# Reshaping a minibinder, swap by swap

Our target was a bacterial carboxypeptidase regulatory-like domain-containing protein.

Target sequence: MLVMLVAVPVLSRAESPERAPPGVFIGTVIGVKSGEPVPDVAVIATSPSFSGERGAVTDEQGRYRLPMLPAGTYTLRFEHPDFNTYSRSDILLRANRTVRVKVELLELPPPPPPPDPAIVKQTRK

Starting minibinder: GEETERFRVRAVDPGAELPPDSTMPWEFTRPGYTLSMIAVATSPRTMDVFFTVTRTGKLSRKQRRAIRRDIRFLLRRVRKVLREARRARR

Every structure and every effect on binding here was predicted by computer, and none was measured.

## Design 1: P25G

We began with P25G, in the binder's second strand, and predicted affinity increased sharply. The proline had rested against target R54 and made a backbone hydrogen bond to target G55. Glycine gave up the R54 contact, but its backbone bonded to both E53 and G55.

Why might that help? Proline has no amide hydrogen to donate, so replacing it probably let the strands pair more fully. The gain came even though binder F73 lost contact with target A42, and binder R77 with target I44. We carried P25G forward.

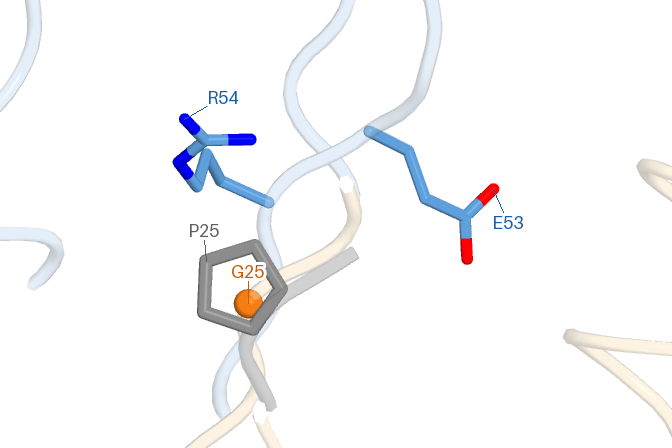
P25G beside target E53 and R54, with the old side chain in gray, the new one in orange and target residues in blue. These views use one predicted model apiece and draw its polar contacts as dashes; only those that persist from model to model count as bonds in the text.

## Design 2: G25P and S36T

Next came the reversal, G25P, together with S36T, and computed binding went down steeply. Proline's old contacts returned, along with the packing of binder F73 and R77, but its backbone no longer bonded to target E53. The binder shifted, and its T23 lost a hydrogen bond to target R54. Position 36, in the third strand, made no lasting contact either way, so proline was the likelier culprit. We kept glycine.

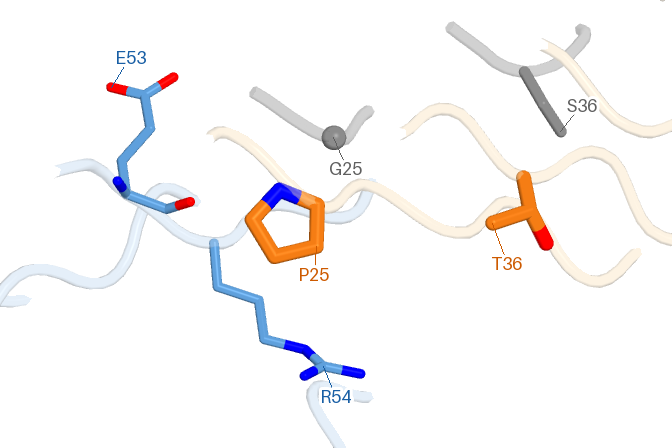
The G25P and S36T design, with target E53 and R54.

## Design 3: F28Y

With F28Y, farther along the second strand, the modelled interaction got weaker. Both rings lay against target V57, although the binder's pose moved. Perhaps the added hydroxyl was awkward beside a nonpolar valine, but the contacts did not explain the loss.

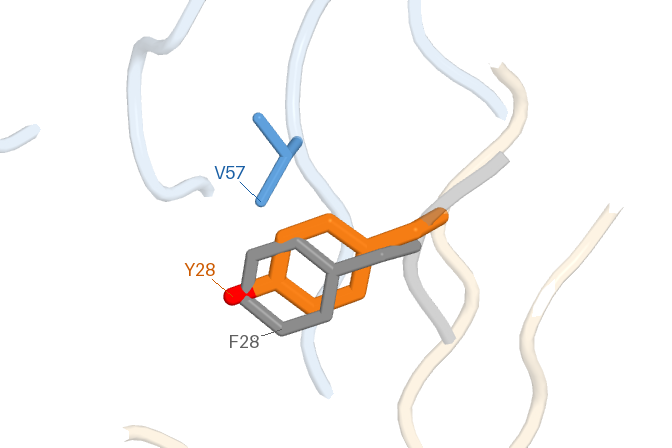
F28Y next to target V57.

## Design 4: T23D

T23D, near the start of that strand, decreased predicted affinity. Threonine had hydrogen-bonded to target R54, and aspartate made a salt bridge there instead, keeping the backbone bonds to target S51 and E53 in a shifted pose.

You might have expected a charge pair to help. But threonine branches at its beta carbon and suits strands, whereas aspartate suits them poorly and is costly to pull out of water. Those costs may have outweighed the attraction.

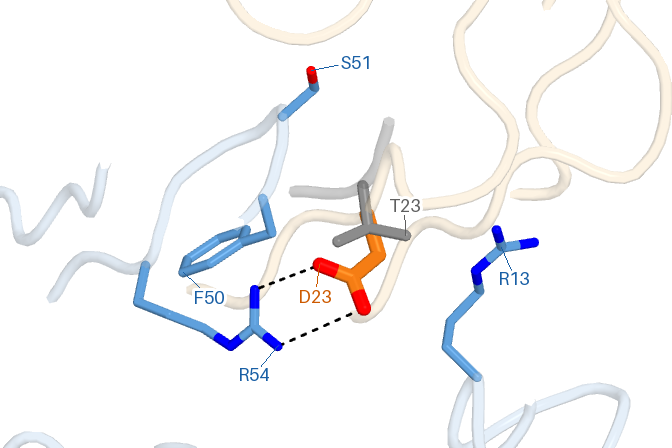
T23D among target R13, F50, S51 and R54.

## Design 5: P14E and S22T

Computed binding went up with two loop swaps, P14E and S22T. Binder S22 had only grazed target S51 and G52. As the pose adjusted, threonine both nestled against S51 and hydrogen-bonded to it, plausibly because its extra methyl group added surface and helped orient the hydroxyl.

Position 14 had no stable contact before or after, though this comparison alone could not divide the credit. Both swaps joined P25G in the best design so far.

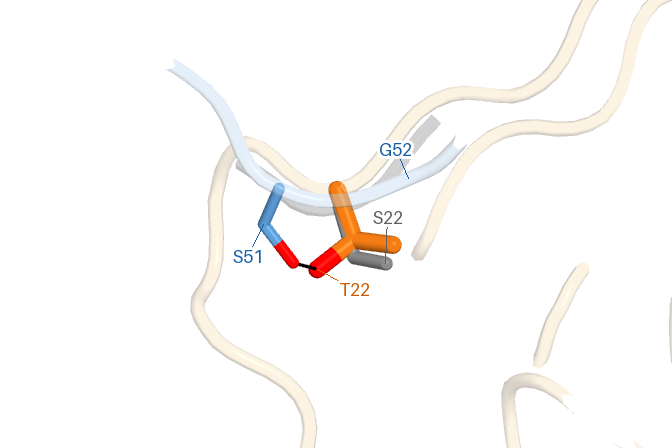
S22T beside target S51 and G52.

## Design 6: T22L and T23N

The neighboring swaps T22L and T23N weakened the modelled interaction. Leucine, having no hydroxyl, lost the hydrogen bond to target S51 and merely brushed that loop. Asparagine kept the strand pairing and a hydrogen bond to target R54, and it reached target F50, but the backbone bond to R54 disappeared.

In the altered pose, binder D21 also picked up contacts with target F50 and S51. Apparently these additions could not replace what the threonines had supplied.

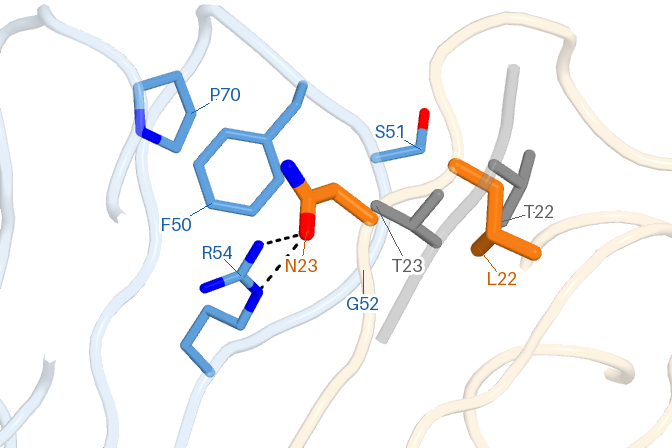
T23N and T22L with target F50, S51, G52, R54 and P70, the old binder overlaid on the new pose.

## Design 7: R8W, V40L and F50Y

Predicted affinity held roughly steady with the binder swaps R8W, V40L and F50Y. The binder moved, and the tryptophan in its first strand met target V8, where arginine had had no regular partner. Binder positions 40 and 50, in the third and fourth strands, still made no lasting contact. So a new hydrophobic contact came with no clear net benefit, and we kept none of these swaps.

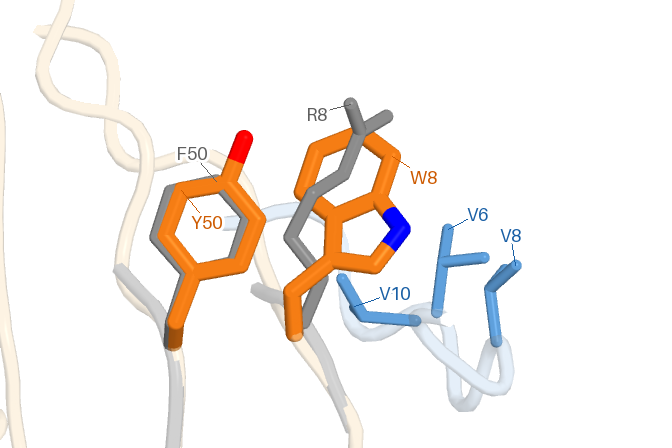
Binder R8W and F50Y with target V6, V8 and V10, the old binder overlaid on the new pose.

## Design 8: W26Y

What about W26Y, in the middle of the second strand? Computed binding went down. Tryptophan had spread across target A42, I44, E53, G55 and A56 while hydrogen-bonding to E53. Tyrosine still bonded to E53 and lay against E53 and G55, but no longer reached A42, I44 or A56.

Binder F28 took up the A56 contact, without rescuing the design. This nonpolar patch seemed to need the breadth of tryptophan's fused rings.

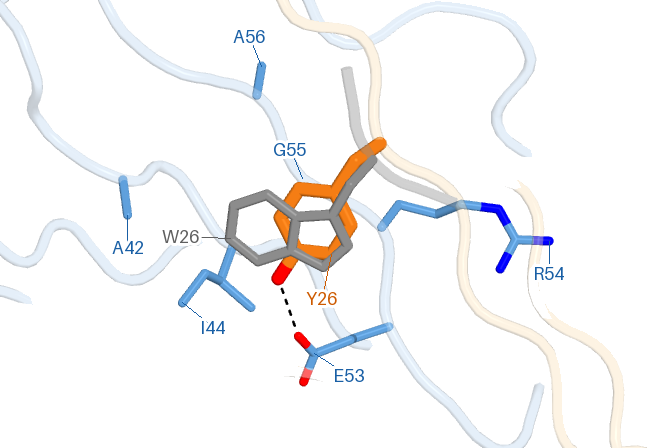
W26Y with target A42, I44, E53, R54, G55 and A56.

## Design 9: T23L, F28Y and F50E

When the binder took on T23L, F28Y and F50E, the modelled interaction got much weaker. Leucine preserved the backbone pairing with target S51 and E53 but lost the hydrogen bonding to R54. The pose changed, and binder T22 lost its hydrogen bond to target S51 too.

Y28, already unfavorable alone in an earlier design, still touched target V57, while binder position 50 stayed without a steady partner. Losing the polar contacts probably mattered, but we could not separate the swaps' effects.

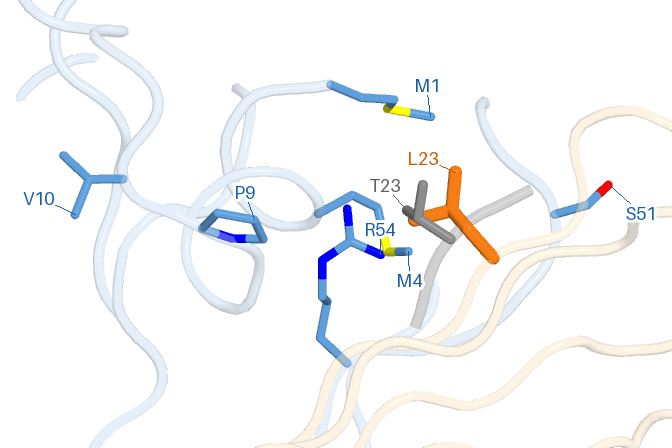
T23L with target M1, M4, P9, V10, S51 and R54.

## Design 10: D21Y and T22R

D21Y and T22R, in the loop before the second strand, brought a large decrease in predicted affinity. Tyrosine only skimmed target S51, as aspartate had. Arginine leaned on S51 but lacked threonine's hydrogen bond, perhaps being too long to bond so close by.

As the binder repositioned, its P19 left target S51 and its T23 lost the backbone bond to target R54. New contacts, from binder V9 to target L5 and binder R79 to target V3, did not make up the difference.

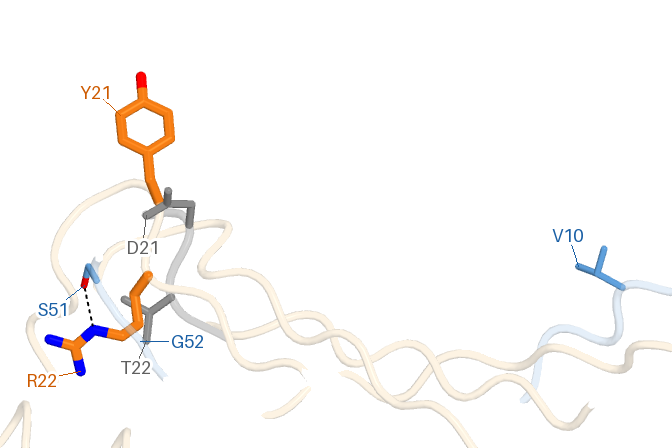
T22R and D21Y near target V10, S51 and G52.

## Design 11: T22V, T23V and F28Y

Computed binding went far down with T22V, T23V and F28Y. The binder could not be placed reliably, so we had no new contacts to read. Valine has nearly threonine's shape, with a methyl in place of the hydroxyl, and so could not have supplied side-chain hydrogen bonds to target S51 or R54. That was a plausible cause, though F28Y may also have contributed.

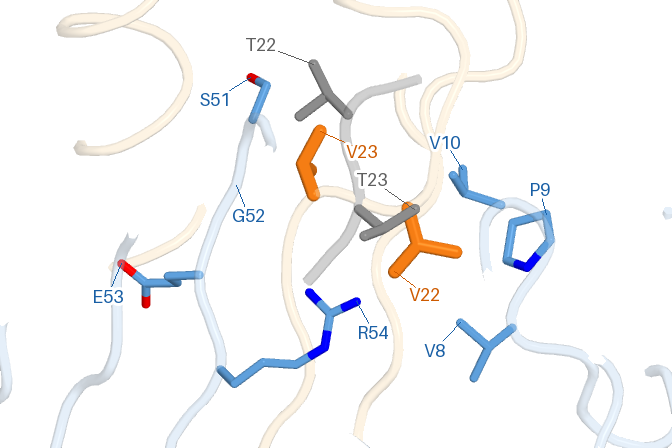
T23V and T22V superimposed on the earlier design's pose, with target V8, P9, V10, S51, G52, E53 and R54.

## Design 12: R30G

Then came R30G, toward the far end of the second strand, and predicted affinity decreased. Arginine had formed a salt bridge with target D40. Glycine made no stable contact, and the pose shifted. The charge pair probably helped hold this end in place, although glycine's flexibility could also have loosened the strand.

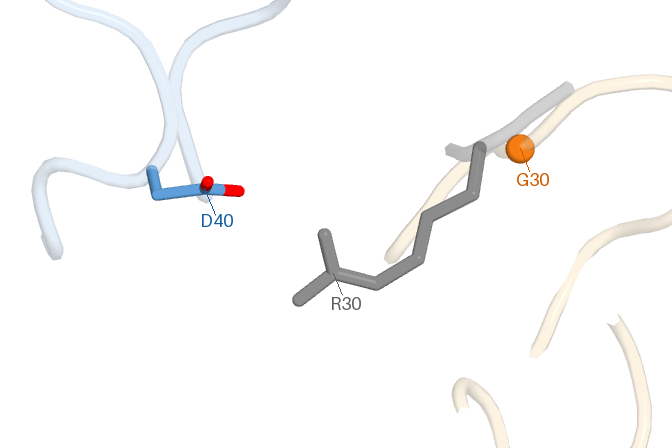
R30G opposite target D40.

## Design 13: T22S

Putting serine back with T22S made the modelled interaction weaker. The hydrogen bond and close fit with target S51 gave way to a glancing touch, and the binder moved. Because binder E14 stayed, this design isolated the value of T22. A hydroxyl alone was apparently insufficient, and threonine's methyl seemed to help position it.

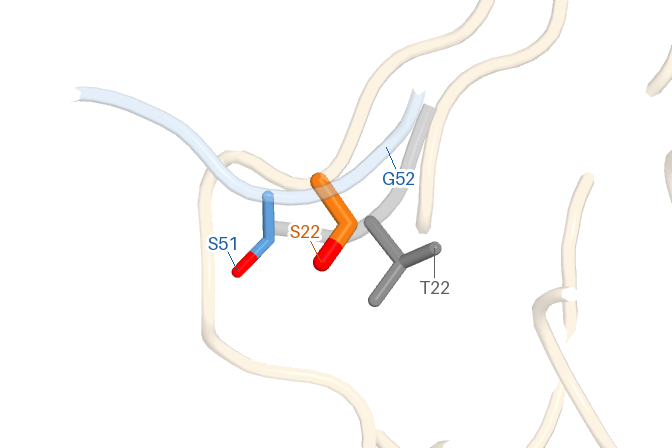
T22S beside target S51 and G52.

## Design 14: V9G, E27T and F28V

With V9G, E27T and F28V, predicted affinity increased. The pose shifted, yet these positions kept their partners: T27 made the backbone bond to target G55 that E27 had, and V28 took over from phenylalanine against target V57. Binder position 9, in the first strand, had no lasting contact in either form.

The contacts therefore offered no clear explanation. Threonine and valine both favor strands and may have steadied this one, but no swap was tested alone. All three entered the best design so far.

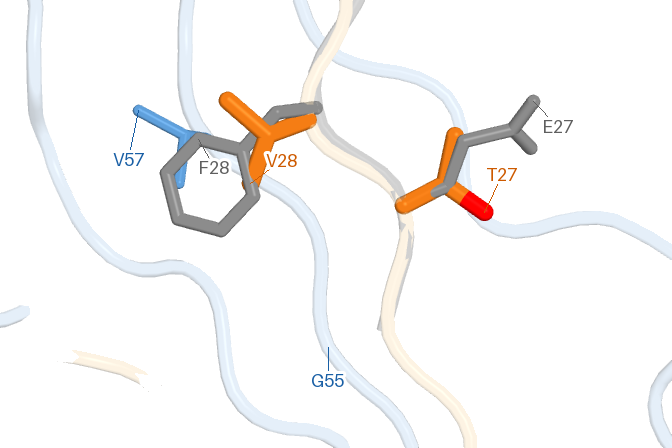
E27T and F28V with target G55 and V57, the old binder overlaid on the new pose.

## Design 15: E5Q, V28S and F73W

E5Q, V28S and F73W sent computed binding down sharply. Serine still touched target V57, and tryptophan, in the binder's first helix, met target A42 as phenylalanine had. Position 5, in the first strand, remained without a steady contact.

Again, the partners did not account for the result. A small polar serine may have suited V57 poorly, or the bulkier tryptophan may have crowded the surface around A42.

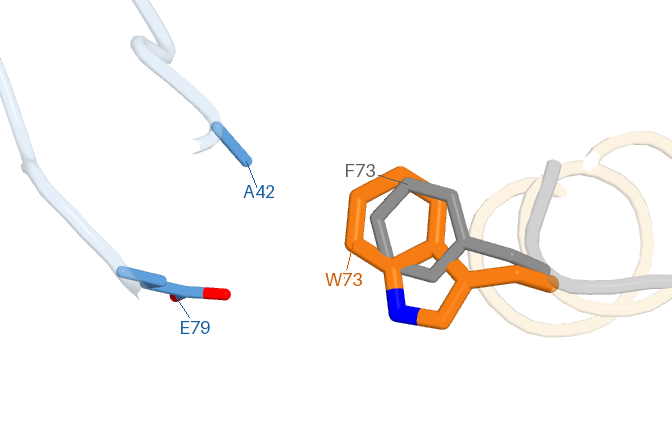
F73W with target A42 and E79, the old binder overlaid on the new pose.

## Design 16: V12A, T22V and R30Y

The modelled interaction became far weaker with V12A, T22V and R30Y, and no trustworthy placement emerged. Binder V12, in the first strand, had made no regular contact. The other swaps removed the hydroxyl beside target S51 and the positive charge opposite target D40. Both positions had mattered when changed alone, so disturbing both ends of the strand was a reasonable explanation, though an unproven one.

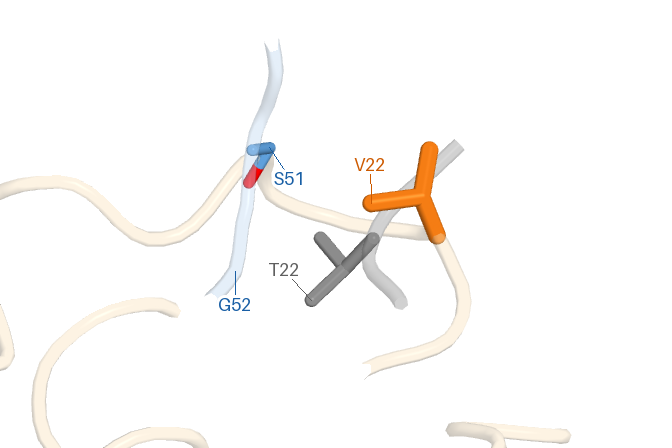
T22V superimposed on the earlier design's pose, with target S51 and G52.

## The final design and what this target wanted

The best overall was design 14, which carried V9G, P14E, S22T, P25G, E27T and F28V. Its computed binding was far above that of the start, and its interface was predicted with confidence.

Final sequence: GEETERFRGRAVDEGAELPPDTTMGWTVTRPGYTLSMIAVATSPRTMDVFFTVTRTGKLSRKQRRAIRRDIRFLLRRVRKVLREARRARR

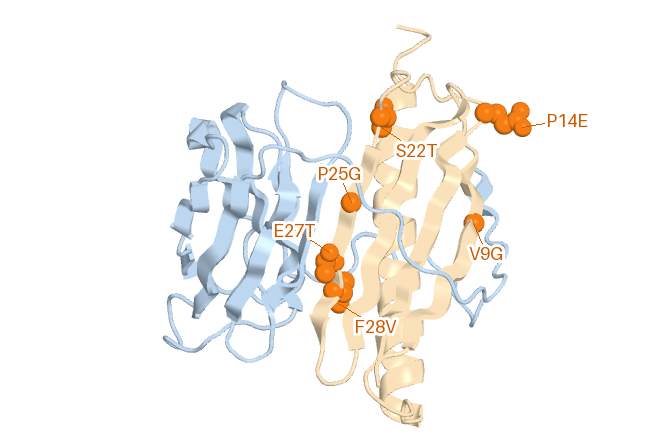
The whole final complex, with the target in pale blue, the binder in pale orange and side chains that differ from the start as orange spheres.

So what should you take away? The predictions favored a binder strand whose backbone paired with the target from S51 to G55, through binder positions 23, 25 and 27, with glycine much preferred to proline at 25. At one end they favored threonines at 22 and 23, each small, branched and able to hydrogen-bond, facing target S51 and R54 respectively.

Farther along, they favored a broad tryptophan at 26 over target A42 and I44, a nonpolar residue such as valine at 28 against target V57, and a positively charged arginine at 30 opposite target D40. The final model also placed binder F73 against target A42 and binder R77 in salt bridges with target E53 and E79, although neither was tested alone.

The predictions argued against proline at 25, serine at 22, aspartate at 23, tyrosine at 26 or 28, and glycine at 30, as well as the combinations that removed the hydroxyl at 22 or 23. New contacts around the edges did not compensate when that central hydrogen bonding was disturbed.